The target is a (2Fe-2S) ferredoxin domain-containing protein from Streptomycetaceae.

Target sequence: MARSSRASKATRTAKGAEAAGRDGAPRCTVTVCRGCCCGTPKIPGLDHAAQLTGLRASLAGVATVRPVGCLDACDHANVIVIQPSAQGRRAGGRPVWLGLVNDPQAAQDITDWVAAGGPGLAETPEILDLYTFAPSRRIRESLAREAGDT

Starting nanobody, numbered sequentially along its chain: QVQLVESGGGLVQAGGSLRLSCAASESISSFSHIGWFRQAPGPEREFVATINTDSGRTYYRNSVKGRFTISRDNAKNTVYLQMNNMKPEDTAVYYCAAKSKDSYYSTDIMNYWGQGTQVTVSS

The two are predicted to dock like this:
């Protein structure tokens, strides 16, 4: 027997490494892009420092708030990525990419959702669909580099 | 050139209802999102309601959820905002706004804006 079920052998090499990297997070991670355009005066009408400070204050003890450098996603600035907790991931939660997060209510909706458990454990608030986008492979790879470098 | 034209604003008593219309010069499906923002005297425009044109999902500001309903008529290129149980804090200029599917870079959530229609709720 090829040690187990039929489908796991060839794909295990690459996908197993990716899966293993995400299993240890006990809380959601709220990754906040800060670089290139995100968090700069190119994005007017928002106090960027207050946005980050507010997220940190609201999620203290609840989630990891992690600023990172440029994610190569300037056409979506400001970008926030909500990554599920280990429990959320086991429940089928996936990372949610939010762009153009420049209305204060959007930040509040994010904090309420994450406090309720986030992806996989709480239903995504309807208002966040306006901000949700599917990152290209290049953008996803930029997150992996920036998170590792931080 | 995309044009959005609002109508239906006016004066209403608290607890009353109004229906806003937004006629678009293009097909609603040419946008990724279309909806409503408002601006009261004072600070910035605030989100009210939107529709994702692909999924048909609707989204609302928390303070209007259950009172306001956004809908669309694709054949007429028109979006509506039904506002029920209105309150003095709903007093604002209401803007129809739409987001382009091919927006490459933007410092605003929406690419196109109407001229606005005044809604006043008296107590």
């Amino acid at each position: 027997m090829a040690r187990s079920s039929r489908a796991s052998k060839a794909t295990r090499t690459a996908k197993g490494a990716e899966a293993a990297g995400r299993d240890g997070a006990p809380r959601c991670t709220v990754t906040v892009c800060r670089g290139c355009c995100c968090g700069t005066p190119k994005i007017p009408g928002l106090d960027h420092a207050a946005q980050l400070t507010g997220l940190r204050a609201s999620l203290a003890g609840v989630a990891t708030v992690r600023p990172v450098g440029c994610l190569d996603a300037c056409d979506h600035a400001n970008v926030i990525v909500i990554q599920p907790s280990a429990q959320g991931r086991r429940a089928g939660g996936r990372p949610v990419w939010l762009g153009l997060v420049n209305d204060p209510q959007a930040a509040q909706d994010i904090t309420d959702w994450v406090a309720a458990g986030g992806p996989g454990l709480a239903e995504t608030p309807e208002i966040l669909d306006l901000y949700t986008f599917a990152p290209s492979r290049r953008i996803r790879e930029s997150l992996a580099r920036e998170a590792g470098d931080t | 050139q995309v044009q959005l034209v609002e109508s239906g604003g006016g004066l209403v008593q608290a607890g009353g209802s109004l229906r806003l219309s937004c006629a678009a010069s293009e097909s609603i499906s040419s946008f990724s999102h279309i909806g409503w923002f408002r601006q009261a005297p004072g600070p910035e425009r605030e989100f009210v309601a939107t529709i994702n044109t692909d999924s048909g999902r609707t989204y609302y500001r928390n303070s209007v959820k259950g009172r306001f309903t956004i809908s669309r008529d694709n054949a007429k290129n028109t979006v509506y905002l039904q506002m029920n149980n209105m309150k003095p804090e709903d007093t604002a200029v209401y803007y129809c706004a739409a987001k382009s599917k091919d927006s490459y870079y933007s410092t605003d959530i929406m690419n196109y804006w109407g001229q606005g229609t005044q809604v006043t709720v008296s107590s």

Every structure and binding outcome here comes from computation, not measurement.

What happens when the binder takes Asn52Asp and Ser55Asn in CDR2, with Thr107Asn and Ile109Phe in CDR3? Computed binding goes down sharply, and no reliable pose emerges. The parent's Asn52 hydrogen-bonds to target Asp129, which an aspartate might repel, while Thr107 and Ile109 meet hydrophobic target residues. No single replacement can be blamed.

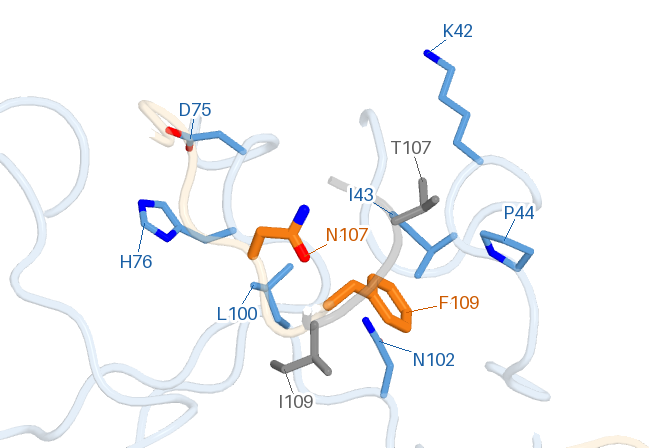
Ile109Phe and Thr107Asn on the parent's pose near target Ile43, Pro44 and Leu100, with old side chains gray, new ones orange and target residues blue. In every panel, a dashed line is a polar contact in that particular model; the description keeps to bonds found in a majority of the models.

How does His33Ile, in CDR1, fare alone? Predicted affinity increases greatly, making this the new parent. Histidine lies against target Leu130; isoleucine meets both Leu130 and Asp129. The pose shifts, and the binder's framework gains contacts with target Gln105 and Asp103, so the benefit may reach beyond a hydrophobic fit with leucine.

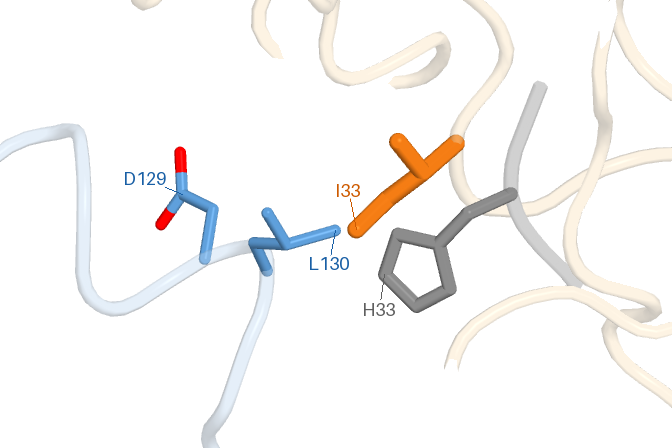
His33Ile beside target Asp129 and Leu130.

What about Thr58Val and Tyr59Val in CDR2, plus Asp108Asn and Ile109Thr in CDR3? The calculation strongly disfavors them. Val59 loses the tyrosine's hydrogen bond to target Gln105 and its contact with Leu130. Thr109 only grazes target Leu100, where isoleucine nestles against Leu100, Leu130 and Tyr131. The smaller side chains probably leave this patch poorly covered.

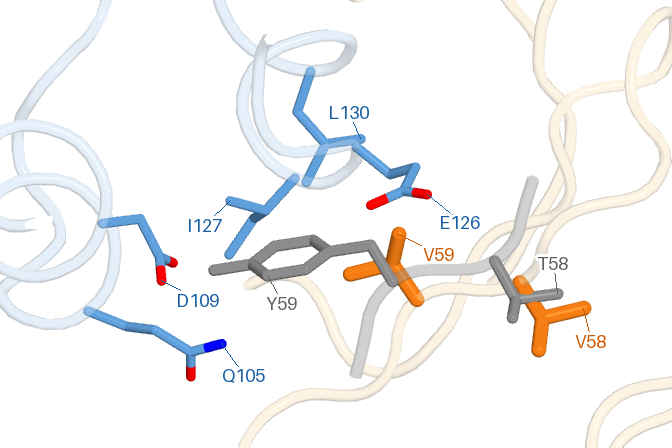
Tyr59Val and Thr58Val near target Gln105, Glu126, Ile127 and Leu130.

Suppose the same loops take Arg57Asn, Thr58Val, Ser106Glu and Ile109Gln? Predicted binding is greatly reduced. The pose shifts, and binder position 57 trades its salt bridge with target Asp129 for a hydrogen bond to Glu126. Gln109 bonds to the backbone of target Tyr131 but leaves Leu130. The new polar contacts apparently cannot repay the losses.

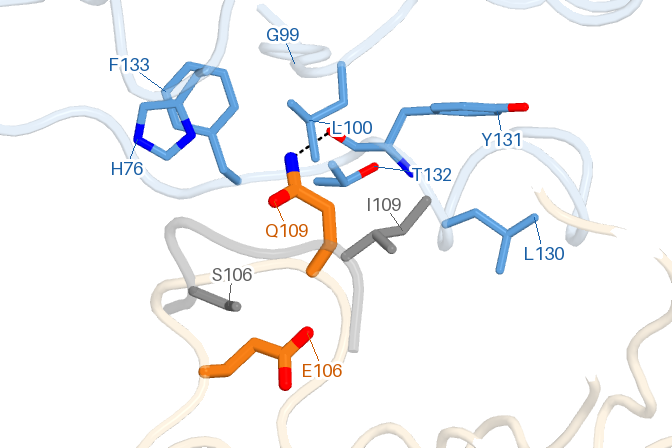
Ile109Gln and Ser106Glu near target Leu100, Leu130 and Tyr131, with the parent laid onto the new pose.

What follows from Ile33His and Tyr59Phe, together with Asp102Tyr and Tyr105Gly in CDR3? Computed binding goes up, and this becomes the parent. In a shifted pose, the restored His33 hydrogen-bonds to target Asp129, while Phe59 gives up Gln105 and rests against Glu126 and Asp129. The binder's Tyr60 backbone and Lys65 now engage Glu126. Neither new CDR3 residue holds a steady contact, and credit belongs to the set as a whole.

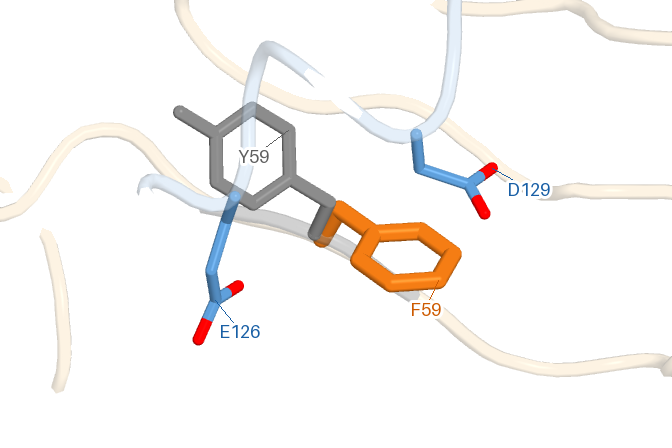
Tyr59Phe beside target Glu126 and Asp129, with the preceding design laid onto the new pose.

How does CDR2 respond to Asn52Phe? Predicted affinity decreases steeply. Phenylalanine touches target Glu126, Ile127 and Asp129 in a different pose, but cannot make asparagine's hydrogen bond to Asp129. That bond plausibly helps position the binder.

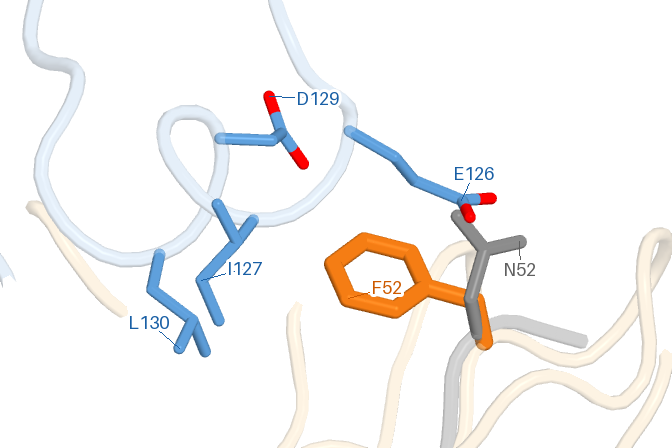
Asn52Phe near target Glu126, Ile127 and Asp129, with the parent laid onto the new pose.

And Ile109Tyr, in CDR3? This step is heavily disfavored by the calculation. Tyrosine keeps target Leu130 and Tyr131 but loses Leu100. As the pose shifts, binder Lys99 also loses its hydrogen bond to the Leu130 backbone. The site seems to suit isoleucine's compact, branched shape better than a ring.

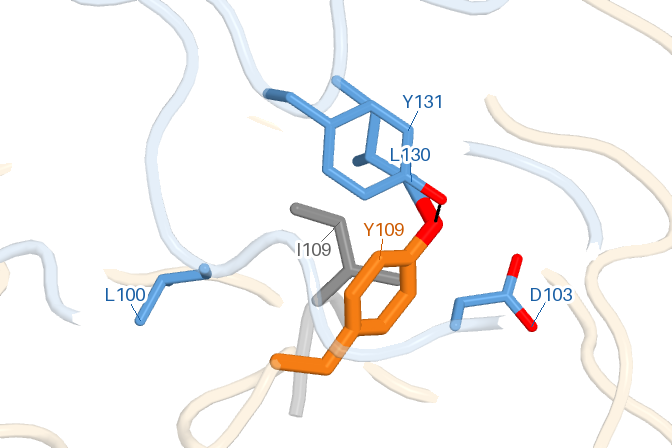
Ile109Tyr among target Leu100, Leu130 and Tyr131.

What does His33Asn do in CDR1? Computed binding falls a long way, leaving no trustworthy pose. The parent's histidine both bonds to target Asp129 and covers Leu130. Since isoleucine serves here earlier without that bond, asparagine may offer too little nonpolar surface for the leucine.

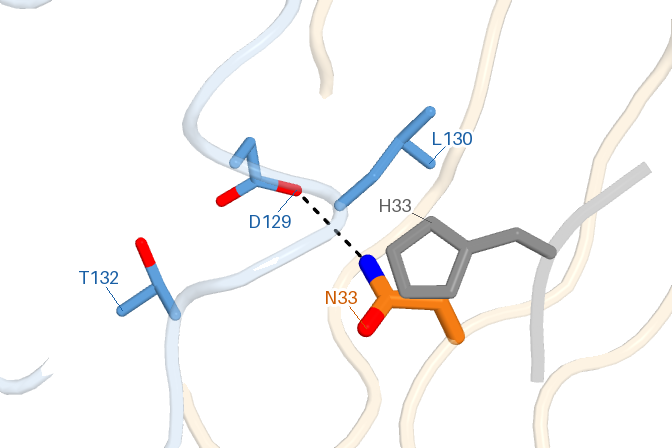
His33Asn near target Asp129 and Leu130.

What if Phe59Tyr joins Tyr104Asp, Thr107Tyr and Met110Phe in CDR3? Predicted binding is much reduced, and the binder sits differently. Asp104 loses the tyrosine's contact with target Asp75, perhaps through charge repulsion. Position 107 leaves target Ile43 and Pro44 for the Ala134 backbone, although Phe110 still meets Leu130. The individual effects cannot be separated.

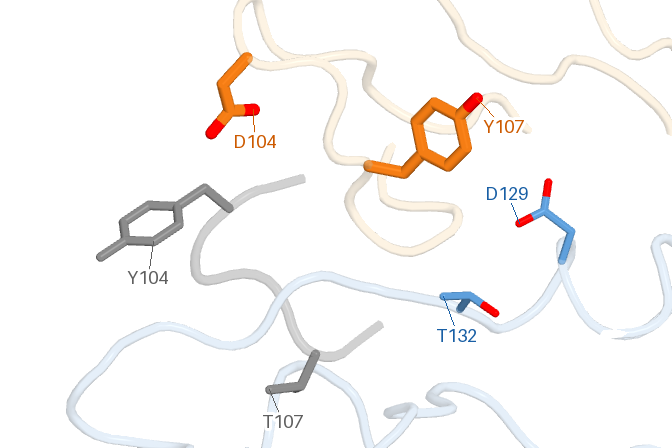
Thr107Tyr and Tyr104Asp with target Asp129 and Thr132, the parent laid onto the new pose.

How do Thr50Asp and Phe59Tyr in CDR2 combine with Ser106Gly and Thr107Tyr in CDR3? Predicted affinity decreases. Tyr59 adds a hydrogen bond to target Asp129, and Gly106 gives up only a faint touch on Leu100. Asp50 keeps threonine's contact with target Leu130 but puts a negative charge close to Asp129, a likely cost.

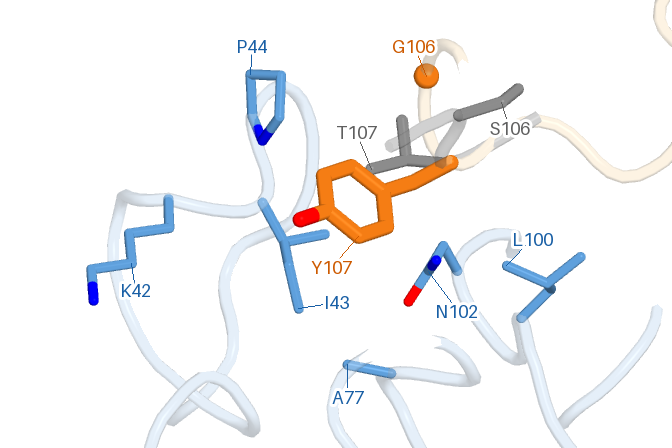
Thr107Tyr and Ser106Gly near target Ile43, Pro44, Ala77 and Leu100.

What, then, does Thr107Tyr do by itself? Predicted binding is essentially unchanged, and the parent stays. Tyrosine keeps target Ile43, exchanges Pro44 for Ala77, and preserves the binder backbone's hydrogen bond to target Asn102. This suggests that the previous two losses depend on its companions.

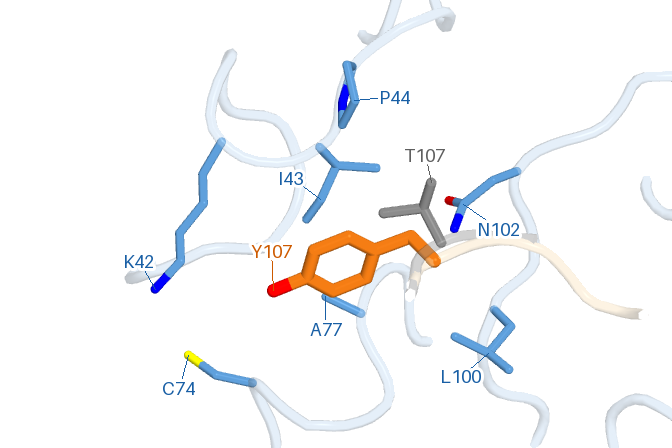
Thr107Tyr near target Ile43, Pro44, Ala77 and Asn102.

How about Tyr104Phe, nearby in CDR3? Computed binding holds about level, so the parent is kept. Without the hydroxyl, the ring only brushes target Asp75, implying that the closer contact contributes little.

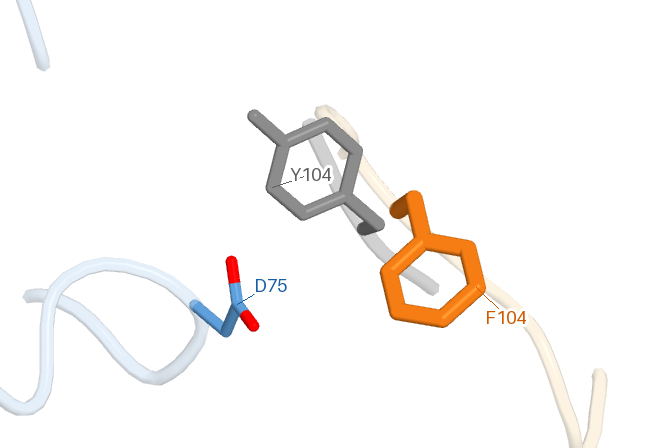
Tyr104Phe beside target Asp75.

What comes of His33Arg with Lys99Leu, Ser106Lys and Thr107Ile in CDR3? The calculation disfavors them by a wide margin. Leucine cannot make lysine's hydrogen bond to the target's Leu130 backbone. Arg33 bonds there instead, but in the shifted pose both it and binder Asn52 lack the parent's bonds to Asp129. Extra positive charge alone seems insufficient on this acidic surface.

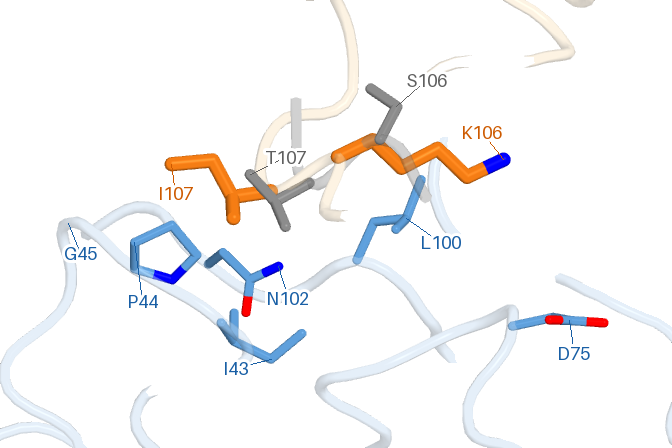
Thr107Ile and Ser106Lys near target Ile43, Pro44, Asp75 and Asn102.

Back in CDR2, what is the effect of Phe59Leu? Predicted affinity drops sharply, with no dependable pose. The parent's flat ring lies against target Glu126 and Asp129, and leucine, though also hydrophobic, probably cannot reproduce that fit.

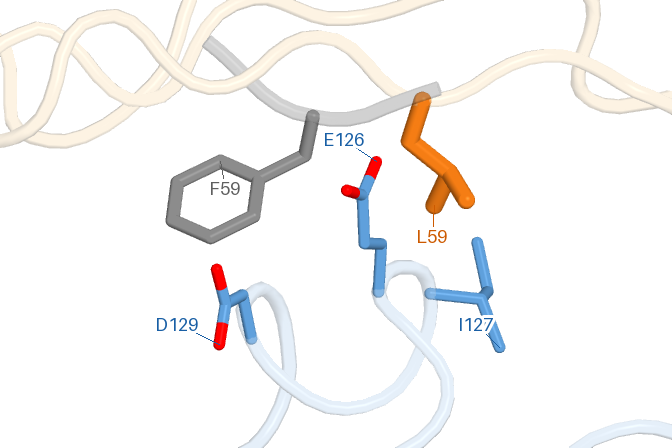
Phe59Leu near target Glu126, Ile127 and Asp129.

And a larger ring there, Phe59Trp? Computed binding goes far down. Tryptophan keeps target Glu126 but swaps Asp129 for Ile127. Binder Arg57 gains a salt bridge to Glu126, yet Tyr60 loses its backbone bond to that residue and Thr50 leaves Leu130. Ring size appears to matter as well as aromatic character.

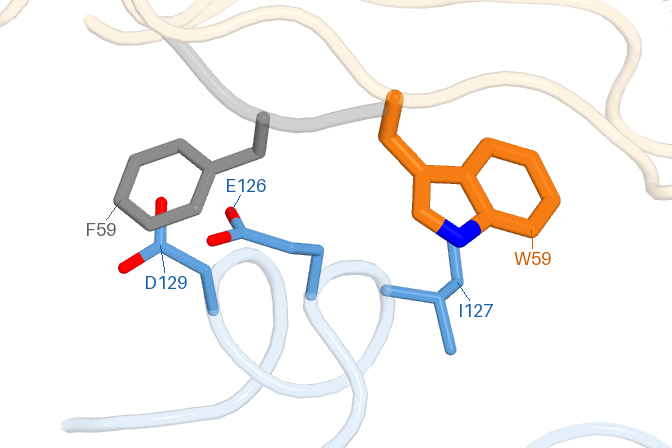
Phe59Trp near target Glu126, Ile127 and Asp129.

Where do Asn52His and Phe59Ser lead, alongside Ser106Asn and Thr107Lys? Predicted binding is severely reduced. The pose shifts and Lys107 forms a salt bridge with target Asp75, leaving Ile43, Pro44 and Asn102. Binder positions 33, 52 and 59 all let go of Asp129, which probably outweighs the gains.

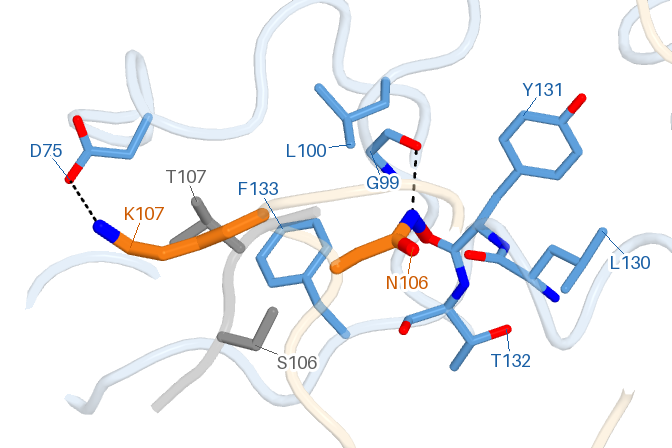
Thr107Lys and Ser106Asn near target Asp75, Leu100 and Tyr131, with the parent laid onto the new pose.

The best design is therefore the parent from the fifth step, which differs from the start by Tyr59Phe, Asp102Tyr and Tyr105Gly. Its predicted binding is greatly improved, and its interface is modelled with confidence.

Final sequence: QVQLVESGGGLVQAGGSLRLSCAASESISSFSHIGWFRQAPGPEREFVATINTDSGRTFYRNSVKGRFTISRDNAKNTVYLQMNNMKPEDTAVYYCAAKSKYSYGSTDIMNYWGQGTQVTVSS

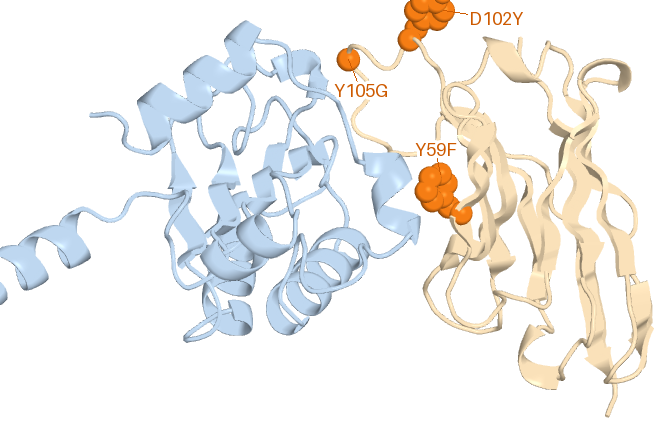
The final complex, with the target pale blue, the binder pale orange and side chains that differ from the start as orange spheres.

So what does this target want? The predictions favor a binder that grips the helical stretch from Glu126 to Tyr131. Target Asp129 takes hydrogen bonds from His33 and Asn52, although isoleucine also serves at 33 in another pose. Target Glu126 meets Lys65, the Tyr60 backbone and a single aromatic ring at 59, phenylalanine in the best design. Target Leu130 is surrounded by His33, Thr50, Met110 and a branched, hydrophobic Ile109, with Lys99 bonding to its backbone.

The edges look more forgiving, accepting threonine or tyrosine at binder position 107 and either tyrosine or phenylalanine at 104. The calculations argue against asparagine at 33, phenylalanine at 52, leucine or tryptophan at 59, and tyrosine at 109. Less directly, since they appear only in combinations, polar residues at 109 and negative charges near target Asp129 are also disfavored.